Student: The target is a bacterial 4Fe-4S ferredoxin-type domain-containing protein, with this sequence: MRKLDATRLDRAGLNLQAVFDLDRLPAPLAADLRARFDPARRYRQLILIGHAGRTLWSALQAEGASGPATDDPIDDFSVRTVERWLAEQFAGEETEATRAPEEAGRKEEHGAGGEADAADAAPRHAIIYPGEHAVGLQALGKLAGWHRPSPLMIGIDERWGTWFAYRVALLADIDLEPTAPVRGASPCARCAERFCAAACPAGALDGAAFALDKCVAWRKRPDSPCRTTCLARLACPVGAEHRYEEAQIRHTYSRSLQAIERYCP

The starting design is a 73-residue minibinder: MKRFTKREQKYFAYALFRFFIDGDQSNFSEKKADRIASLFRQFLEKNPGVKMTDDEFIDRFREYLYKNARIIR

Folding the sequences together gives this model.
């Protein structure tokens, strides 16, 4: 069992990592993940990877025009980085295995191909997010201790504020040390100021639940201050030093608005 | 393609934000939105004219997404 080597991930700004043993997740969640993504029970661990703060966007921008054209540059960069990282983890595992005394005592029987050879050729990981599936990322984030309740439809962390996101979830046939949950409470449990509610021009945070219909209606107005940003999210002081760059905010919020306008004109 | 009614647009927007992104708006793309719109149309076709509360609708569509994501592959 090896400790996760996060060097490549942290350098790219994918600086949130959590390793779960699939068999130790809450039973309903484990059963669902197995049934949908691993019916053959090939994988031992789920790895959740996120970014917090400004580094991911900077790393993406530094990759520059040489990067491939894509509809979702953040997802594609995240997946490429994780795939390279996984290759390093599997290579490191292979190096440890070749030093094991077990191989010194085994006969070499190359003609005994079959299920073992096919299993060795089978994929050792599966990316389940990004992808076509609803994975339950917030539930996993709560188990990791990253996601605390906020009045927005997103989580909040004591260090990072709302300026973090889930980027990759994957299943792997690997044996890494499981991650202890980050301890703490929601900053919002002690927040009297509610700067987010005061800053929301749509009044979407005035009630007990986030009023998405008010938010969407306000964002669709041609001169709305919310077309490419969220003033409520910006107003929160928690983790403000980690706030995404304006260009990243504009990128993501303009894309969500385009989706709204396509299907909810 | 058939446009969503006003009521359907309300529920589609809610599903888009609540279930597709798991609450993180930075995961949006047109591709993901088109994907969930396809699943939403399928769900509506299978549940025509059925009387449901708003909470029932959202819960049933959430379950539909979970079950039918594999079929789309």
């Amino acid at each position: 069992m090896r400790k996760l080597d996060a060097t490549r991930l942290d350098r790219a700004g994918l600086n949130l990592q959590a390793v779960f043993d699939l068999d130790r997740l809450p039973a309903p969640l484990a059963a669902d993940l197995r049934a949908r993504f691993d019916p053959a029970r090939r994988y031992r661990q789920l790895i959740l990877i996120g970014h917090a703060g400004r580094t991911l966007w900077s790393a993406l921008q530094a990759e520059g025009a040489s990067g491939p054209a894509t509809d979702d540059p953040i997802d594609d960069f995240s997946v490429r980085t994780v795939e390279r990282w996984l290759a390093e983890q599997f290579a490191g595992e292979e190096t440890e295995a070749t030093r094991a005394p077990e191989e010194a005592g085994r006969k070499e029987e190359h003609g005994a191909g079959g299920e073992a050879d096919a299993a060795d050729a089978a994929p050792r990981h599966a990316i389940i997010y990004p992808g076509e599936h609803a994975v339950g990322l917030q539930a996993l984030g709560k188990l990791a201790g990253w996601h605390r309740p906020s009045p927005l439809m997103i989580g909040i962390d004591e260090r990072w504020g709302t300026w973090f996101a889930y980027r990759v979830a994957l299943l792997a046939d690997i044996d890494l040390e499981p991650t202890a949950p980050v301890r703490g409470a929601s900053p919002c449990a002690r927040c009297a100021e509610r700067f987010c509610a005061a800053a929301c021009p749509a009044g979407a945070l005035d009630g007990a639940a986030f009023a998405l219909d008010k938010c969407v209606a306000w964002r669709k107005r041609p001169d709305s201050p919310c077309r490419t940003t969220c003033l409520a999210r910006l107003a929160c002081p928690v983790g403000a030093e980690h706030r995404y760059e304006e260009a990243q905010i504009r990128h993501t919020y303009s894309r969500s608005l385009q989706a709204i306008e396509r299907y909810c004109p | 393609m058939k446009r969503f009614t006003k009521r359907e647009q309300k529920y589609f927007a809610y599903a888009l934000f609540r279930f597709f992104i798991d609450g993180d708006q930075s995961n949006f793309s047109e591709k993901k939105a088109d994907r969930i719109a396809s699943l939403f149309r399928q769900f509506l076709e299978k549940n025509p004219g059925v009387k449901m509360t708003d909470d029932e609708f959202i819960d049933r569509f959430r379950e539909y997404l979970y079950k039918n994501a594999r079929i789309i592959r």

Where do they meet?

Tutor: The binder's first two helices lie against a target helix carrying Ala259, Ile260 and Tyr263. The loop between them reaches target Tyr129 and Arg167, and the third helix sits near target Ala134. All structures here are computed, as is every verdict on whether a mutation strengthens, weakens or maintains binding. Each trial is compared with the parent, the best design so far.

Student: What happens with arginine in place of Gln25 and tyrosine in place of Asp34?

Tutor: The pair is expected to hurt. In the loop, position 25 loses its packing on target Tyr253. On the second helix, Asp34 has a salt bridge to target Arg262 and a hydrogen bond to Tyr263, and the uncharged tyrosine keeps neither.

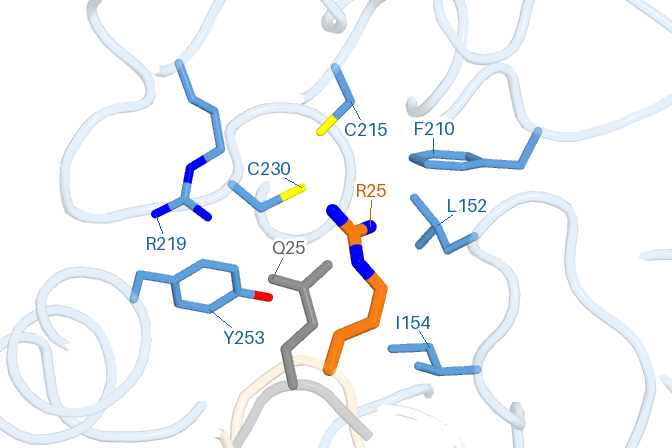
Arginine in place of Gln25 near target Tyr253, with the old side chain gray, the new one orange and target residues blue. These views use one predicted model apiece and draw its polar contacts as dashes; the text counts only contacts that most of the models share.

Student: And tryptophan in place of Phe12, with leucine in place of Ser26?

Tutor: These are expected to hurt too. Tryptophan keeps the first helix on target Tyr263 and adds Cys264. Leucine, however, has no hydroxyl to preserve serine's hydrogen bond to target Arg167, and binder Asn27 loses its bond to Tyr129. The lost polar contacts may outweigh the added packing.

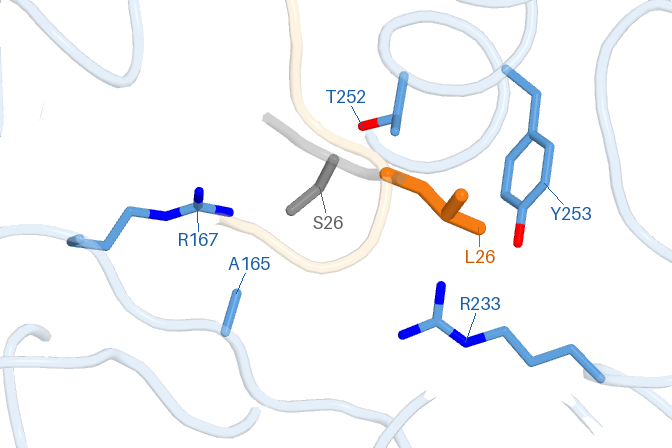
Leucine in place of Ser26, with target Arg167, Thr252 and Tyr253.

Student: What about leucine in place of Phe4, tyrosine in place of Phe28, isoleucine in place of Ala69 and glutamate in place of Arg70?

Tutor: That set is expected to hurt badly. In the parent, these loop residues touch target Tyr263, Arg255, His133 and Arg36, respectively. The variant cannot be placed reliably on the target, so no single mutation can be blamed.

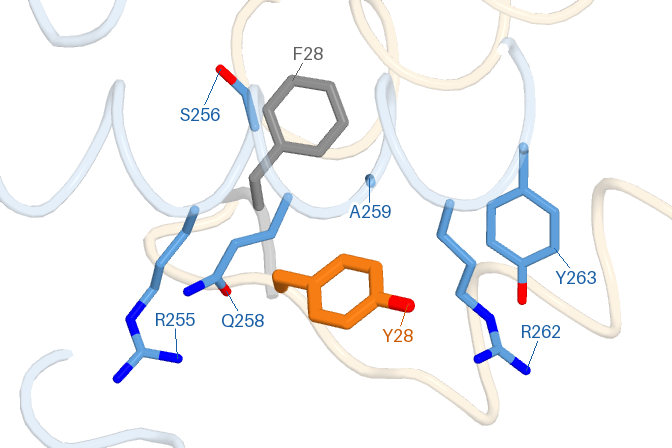
Tyrosine in place of Phe28, with target Arg255 and Ser256.

Student: Suppose we put glutamine in place of both Leu16 and Arg70.

Tutor: The change is expected to hurt. Position 16, on the first helix, only grazes target Ala259 either way. The shorter Gln70 loses arginine's hydrogen bond to the backbone of target Arg36, and binder Ser26 also lets go of Arg167.

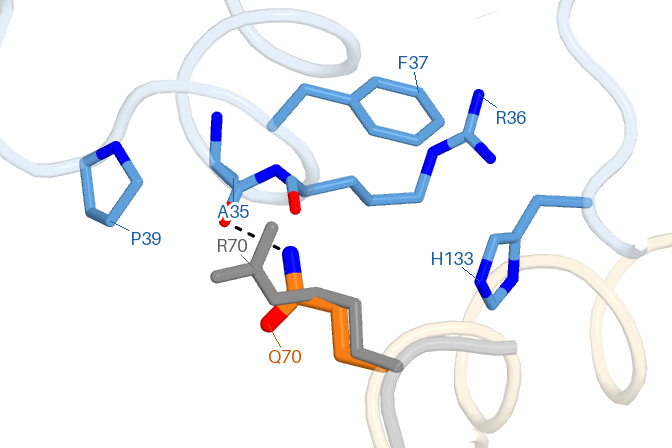
Glutamine in place of Arg70, with target Arg36, Phe37 and His133.

Student: How does phenylalanine in place of Arg3 fare?

Tutor: It is expected to hurt. Near the binder's N-terminus, arginine just brushes target Pro265, and phenylalanine finds no lasting partner. So small a contact change does not explain the result.

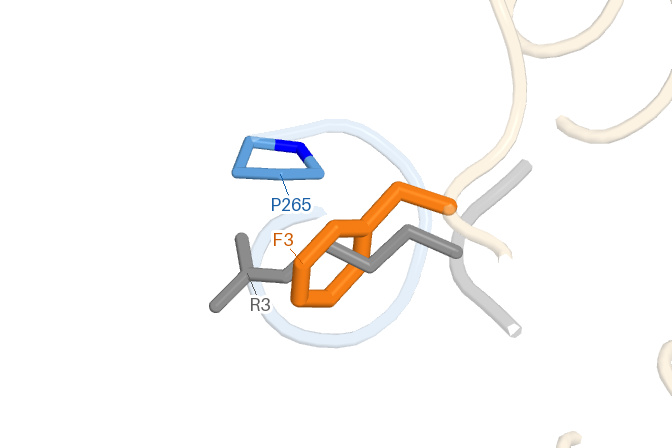
Phenylalanine in place of Arg3, with target Pro265.

Student: Next come alanine in place of Asp24, phenylalanine in place of Ala33, arginine in place of Tyr66 and methionine in place of Arg73.

Tutor: Together they are expected to hurt. Ala24 gives up packing on target Ala165, while Phe33 adds Ala259 to its contact with Tyr263. Arg66 trades target Ala134 for a salt bridge to Asp32, but sits near the like-charged Arg36. Met73 contributes little contact. The whole binder shifts, obscuring individual effects.

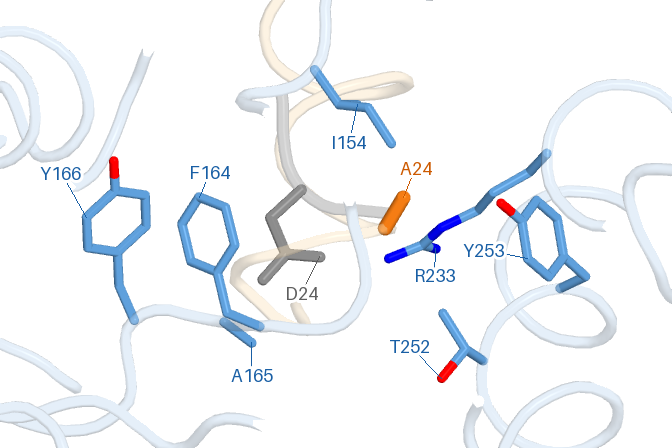
Alanine in place of Asp24, with target Ile154, Ala165 and Arg233.

Student: What of phenylalanine in place of Leu16 and arginine in place of Lys32?

Tutor: Binding is expected to stay about the same. Phe16 packs more fully on target Ala259. Arg32, still positive, keeps the second helix's salt bridges to target Asp72 and Asp75 and leans on Tyr129, though binder Asn27 loses its bond there. The starting design remains the parent.

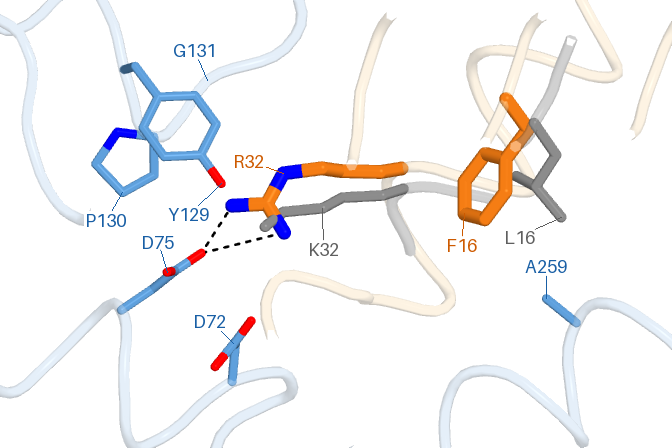
Arginine in place of Lys32 and phenylalanine in place of Leu16, with target Asp72, Asp75, Tyr129 and Ala259.

Student: And isoleucine in place of Ala13, with proline in place of Ile71?

Tutor: This pair is expected to help, and both enter the parent. From the first helix, alanine hardly reaches target Leu212 and Cys264, whereas isoleucine packs on both and on Ile260. Position 71, in the tail, has no stable target contact either way. Filling that hydrophobic patch is the likelier cause, though neither mutation is tried alone.

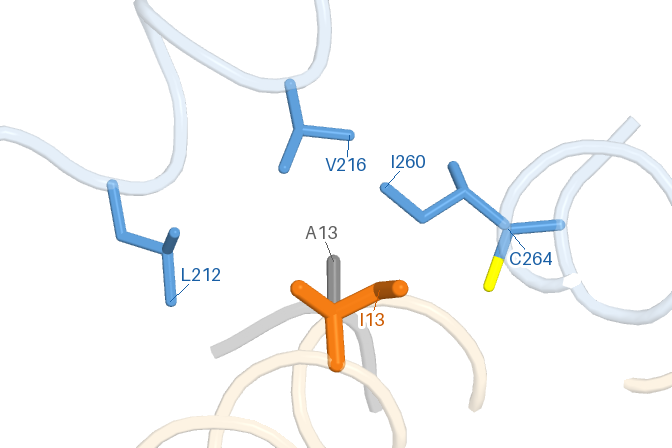
Isoleucine in place of Ala13, with target Leu212, Ile260 and Cys264.

Student: What does valine in place of Phe28 do?

Tutor: It is expected to make little difference, so the parent stands. The ring lies on target Arg255, Ser256 and Ala259, and valine retains only Ser256. Apparently this loop position can do without an aromatic side chain.

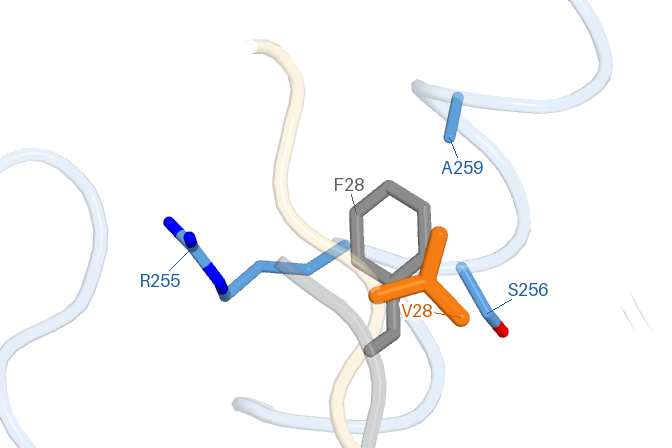
Valine in place of Phe28, with target Arg255, Ser256 and Ala259.

Student: Now consider glycine in place of Asp24 and methionine in place of Glu30.

Tutor: They are expected to help, and both carry forward. Glycine surrenders the packing on target Ile154 and salt bridge to Arg233 that Asp24 makes in this parent. On the second helix, glutamate only skims the target, while methionine packs on Gln258, Ala259 and Arg262. Its flexible nonpolar chain may suit that surface, although a freer loop could also contribute.

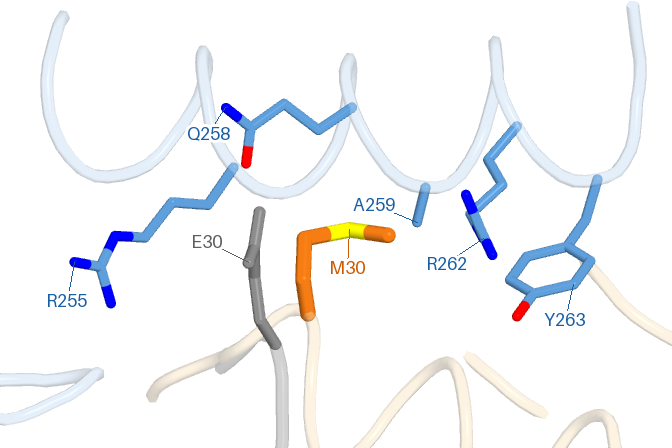
Methionine in place of Glu30, with target Gln258, Ala259 and Arg262.

Student: What about serine in place of Gly24, glutamate in place of Ala33, lysine in place of Arg35 and isoleucine in place of Ala37?

Tutor: These are expected to hurt considerably. Ser24 makes only glancing contacts, Glu33 hydrogen-bonds to target Tyr263, and Ile37 packs on that ring as alanine does. Lys35 still touches target Glu132 but loses the salt bridge. The binder shifts, and its Asp22 loses contacts with Leu137 and Gln138, so the cause may be shared.

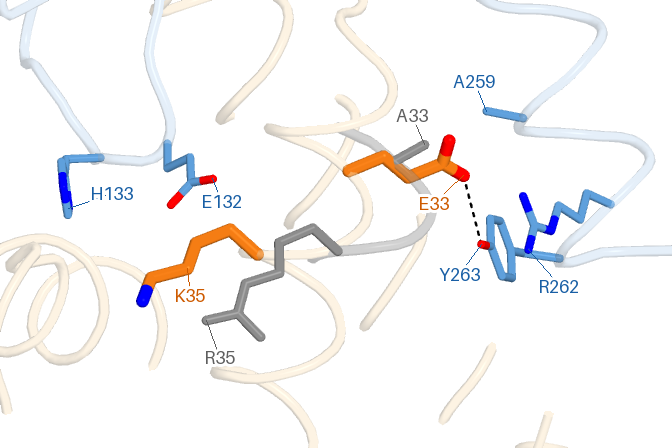
Glutamate in place of Ala33 and lysine in place of Arg35, with target Glu132 and Tyr263.

Student: And valine in place of Ala33?

Tutor: Valine is expected to help, and it joins the parent. Alanine is now only in faint contact with target Ala259 and Tyr263, while valine packs on both. Binder Gln9 also gains contact with Tyr263. A modest increase in nonpolar bulk seems to fit here. Phenylalanine and glutamate appear only alongside other mutations, so their own effects remain uncertain.

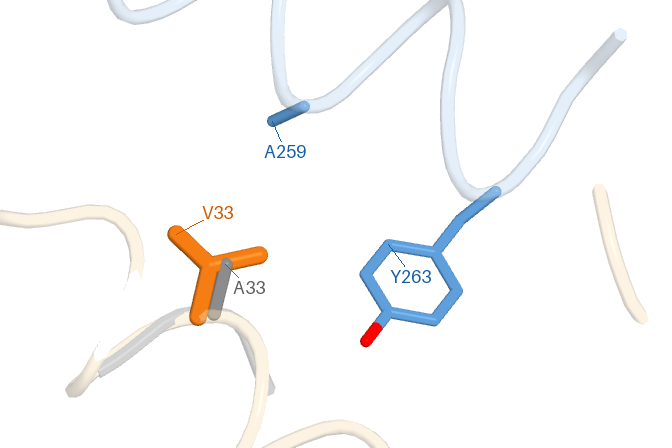
Valine in place of Ala33, with target Ala259 and Tyr263.

Student: How about glutamate in place of Asp22 and phenylalanine in place of Tyr66?

Tutor: Conservative as they look, they are expected to hurt. Glu22 loses the loop's packing on target Leu137 and its backbone hydrogen bond to Gln138. On the third helix, Phe66 stays against target Arg36 but loses the hydrogen bond to the Ala134 backbone, consistent with its missing hydroxyl. Either loss could matter.

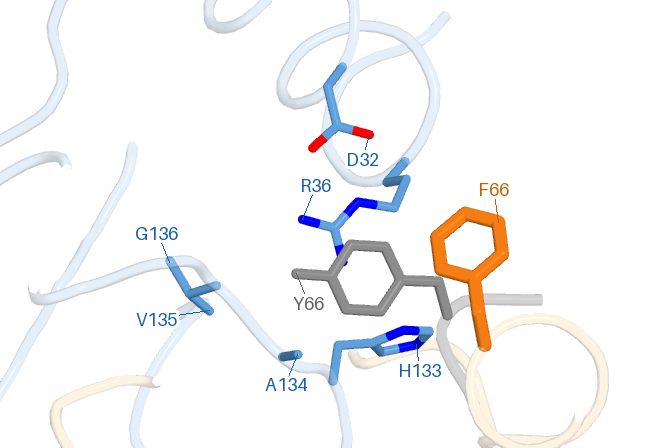
Phenylalanine in place of Tyr66, with target Arg36 and Ala134.

Student: What follows from aspartate in place of Asn27?

Tutor: No real change is expected, and the parent stays. Asparagine hydrogen-bonds to target Asp72 and Asp75, whereas aspartate puts a negative charge beside them. New hydrogen bonds, from this residue to target Ile74 and Arg255 and from binder Ser29 to Asp72, may offset the repulsion.

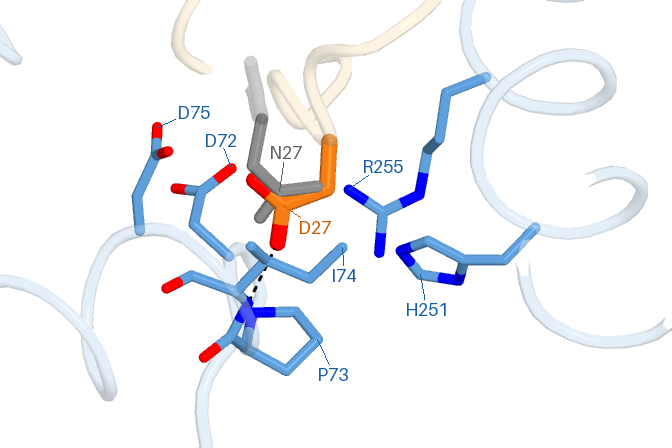
Aspartate in place of Asn27, with target Asp72, Asp75 and Arg255, the old binder overlaid on the new pose.

Student: Suppose aspartate in place of Asn27 comes with lysine in place of Tyr14, glycine in place of Gln25 and proline in place of Phe28.

Tutor: The combination is expected to help, and all four pass into the parent. Gly25 sheds glutamine's side-chain contacts, but its backbone keeps a hydrogen bond to target Tyr166 and adds Tyr129 and Arg167. Asp27, though still near target Asp75, now forms a salt bridge with Arg167 and a hydrogen bond with His251. Lys14 and Pro28 touch the target less than the rings they replace. Since aspartate alone is neutral, glycine and proline may reshape the loop to give its charge a partner.

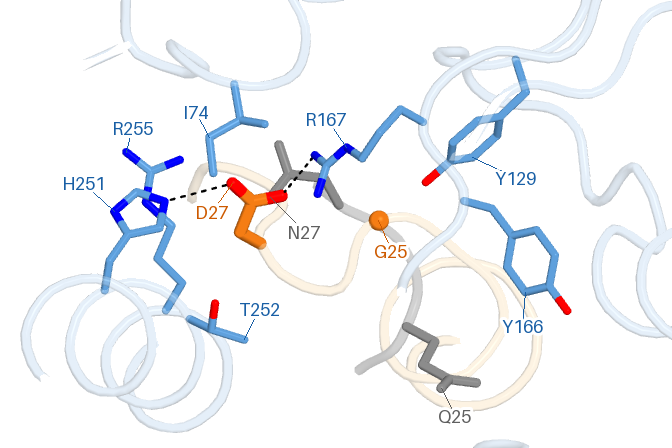
Aspartate in place of Asn27 and glycine in place of Gln25, with target Tyr129, Tyr166, Arg167 and His251.

Student: What about isoleucine in place of Lys10?

Tutor: That is expected to hurt. This first-helix position gains packing on target Asp213 and Val216, where lysine has no steady contact. Yet binder Asp22 and Gly25 lose backbone hydrogen bonds to Gln138 and Tyr129, so the new contact may come at the loop's expense.

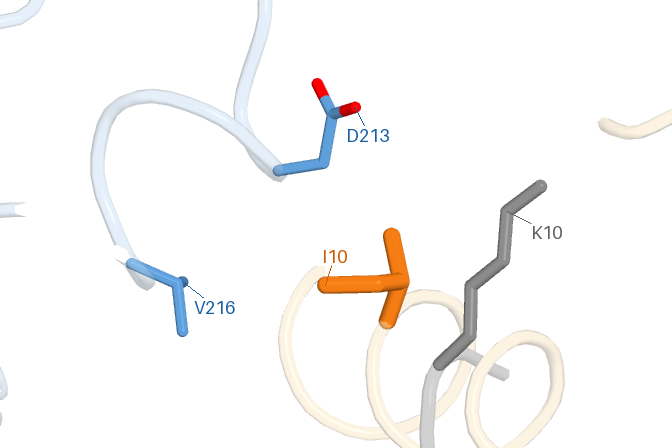
Isoleucine in place of Lys10, with target Asp213 and Val216.

Student: And glutamine in place of both Ile21 and Gly23?

Tutor: The two are expected to hurt. Gln21, ending the first helix, leaves target Ser256 for hydrogen bonds with Gln138 and Met153. Gln23 packs on target Tyr129 and Leu137, which glycine does not. But binder Phe20 comes off Glu132 and His133, and Asp22 loses its bond to Gln138, suggesting that the new contacts displace useful ones.

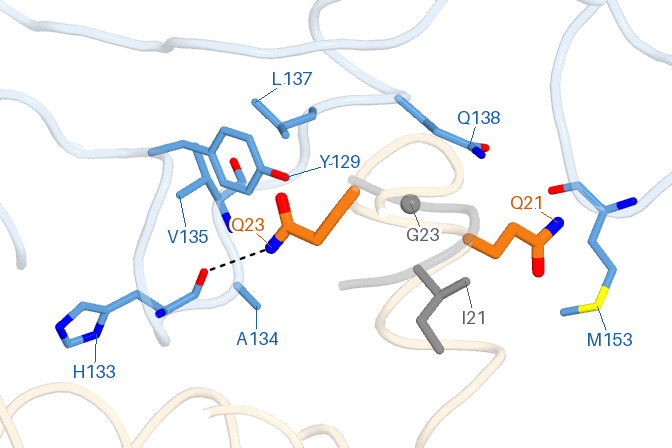
Glutamine in place of Gly23 and Ile21, with target Tyr129, Leu137, Gln138 and Met153.

Student: What does tyrosine in place of Ala69 do?

Tutor: It is expected to hurt greatly. Both residues pack on target Glu132 and His133 from just beyond the third helix, so the ring gains no partner. Meanwhile binder Phe20, Ile21 and Asp22 lose packing on Glu132, Ser256 and Met153, respectively. The extra bulk probably disturbs how the binder sits.

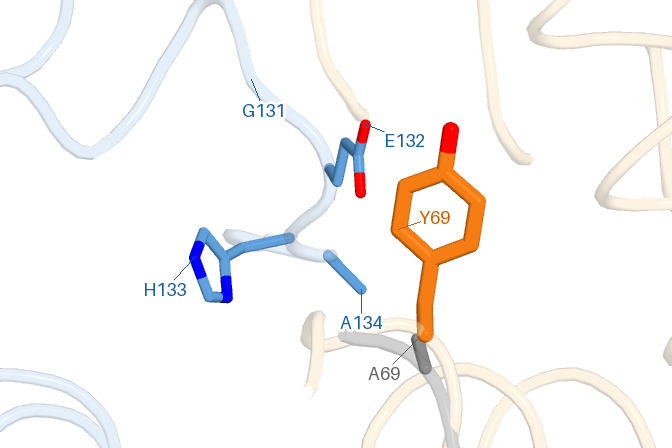
Tyrosine in place of Ala69, with target Glu132 and His133, the old binder overlaid on the new pose.

Student: Which design comes out best overall?

Tutor: The one carrying Ile13, Lys14, Gly24, Gly25, Asp27, Pro28, Met30, Val33 and Pro71. It has a confidently modelled interface and is predicted to bind far better than the start.

Its sequence is: MKRFTKREQKYFIKALFRFFIDGGGSDPSMKKVDRIASLFRQFLEKNPGVKMTDDEFIDRFREYLYKNARPIR

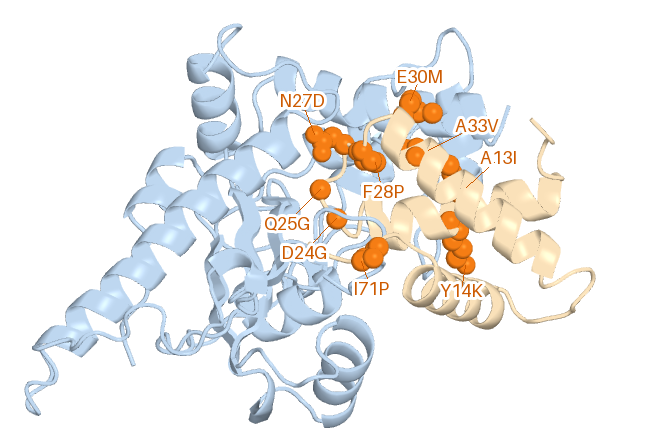
The final complex, with the target pale blue, the binder pale orange and side chains that differ from the start as orange spheres.

Student: So what does this target want from a binder?

Tutor: The predictions favor nonpolar packing along the target helix bearing Ala259, Ile260 and Tyr263. Binder Phe4, Phe12 and Phe17 supply rings, while Ile13, Met30 and Val33 fill in, with valine the only gain shown in isolation. Around that patch they favor matched charges: binder Lys32 with target Asp72 and Asp75, Asp34 with Arg262, and Arg35 with Glu132. In the loop, they favor glycine at 24 and 25 together with Asp27 and Pro28, an arrangement that brings backbone and charge to target Arg167.

They argue against bulk at binder position 69 and, less conclusively, against replacing Asp22, Asp34 or Tyr66. They also disfavor extra contacts, like those of Ile10, that come with lost hydrogen bonds in the loop.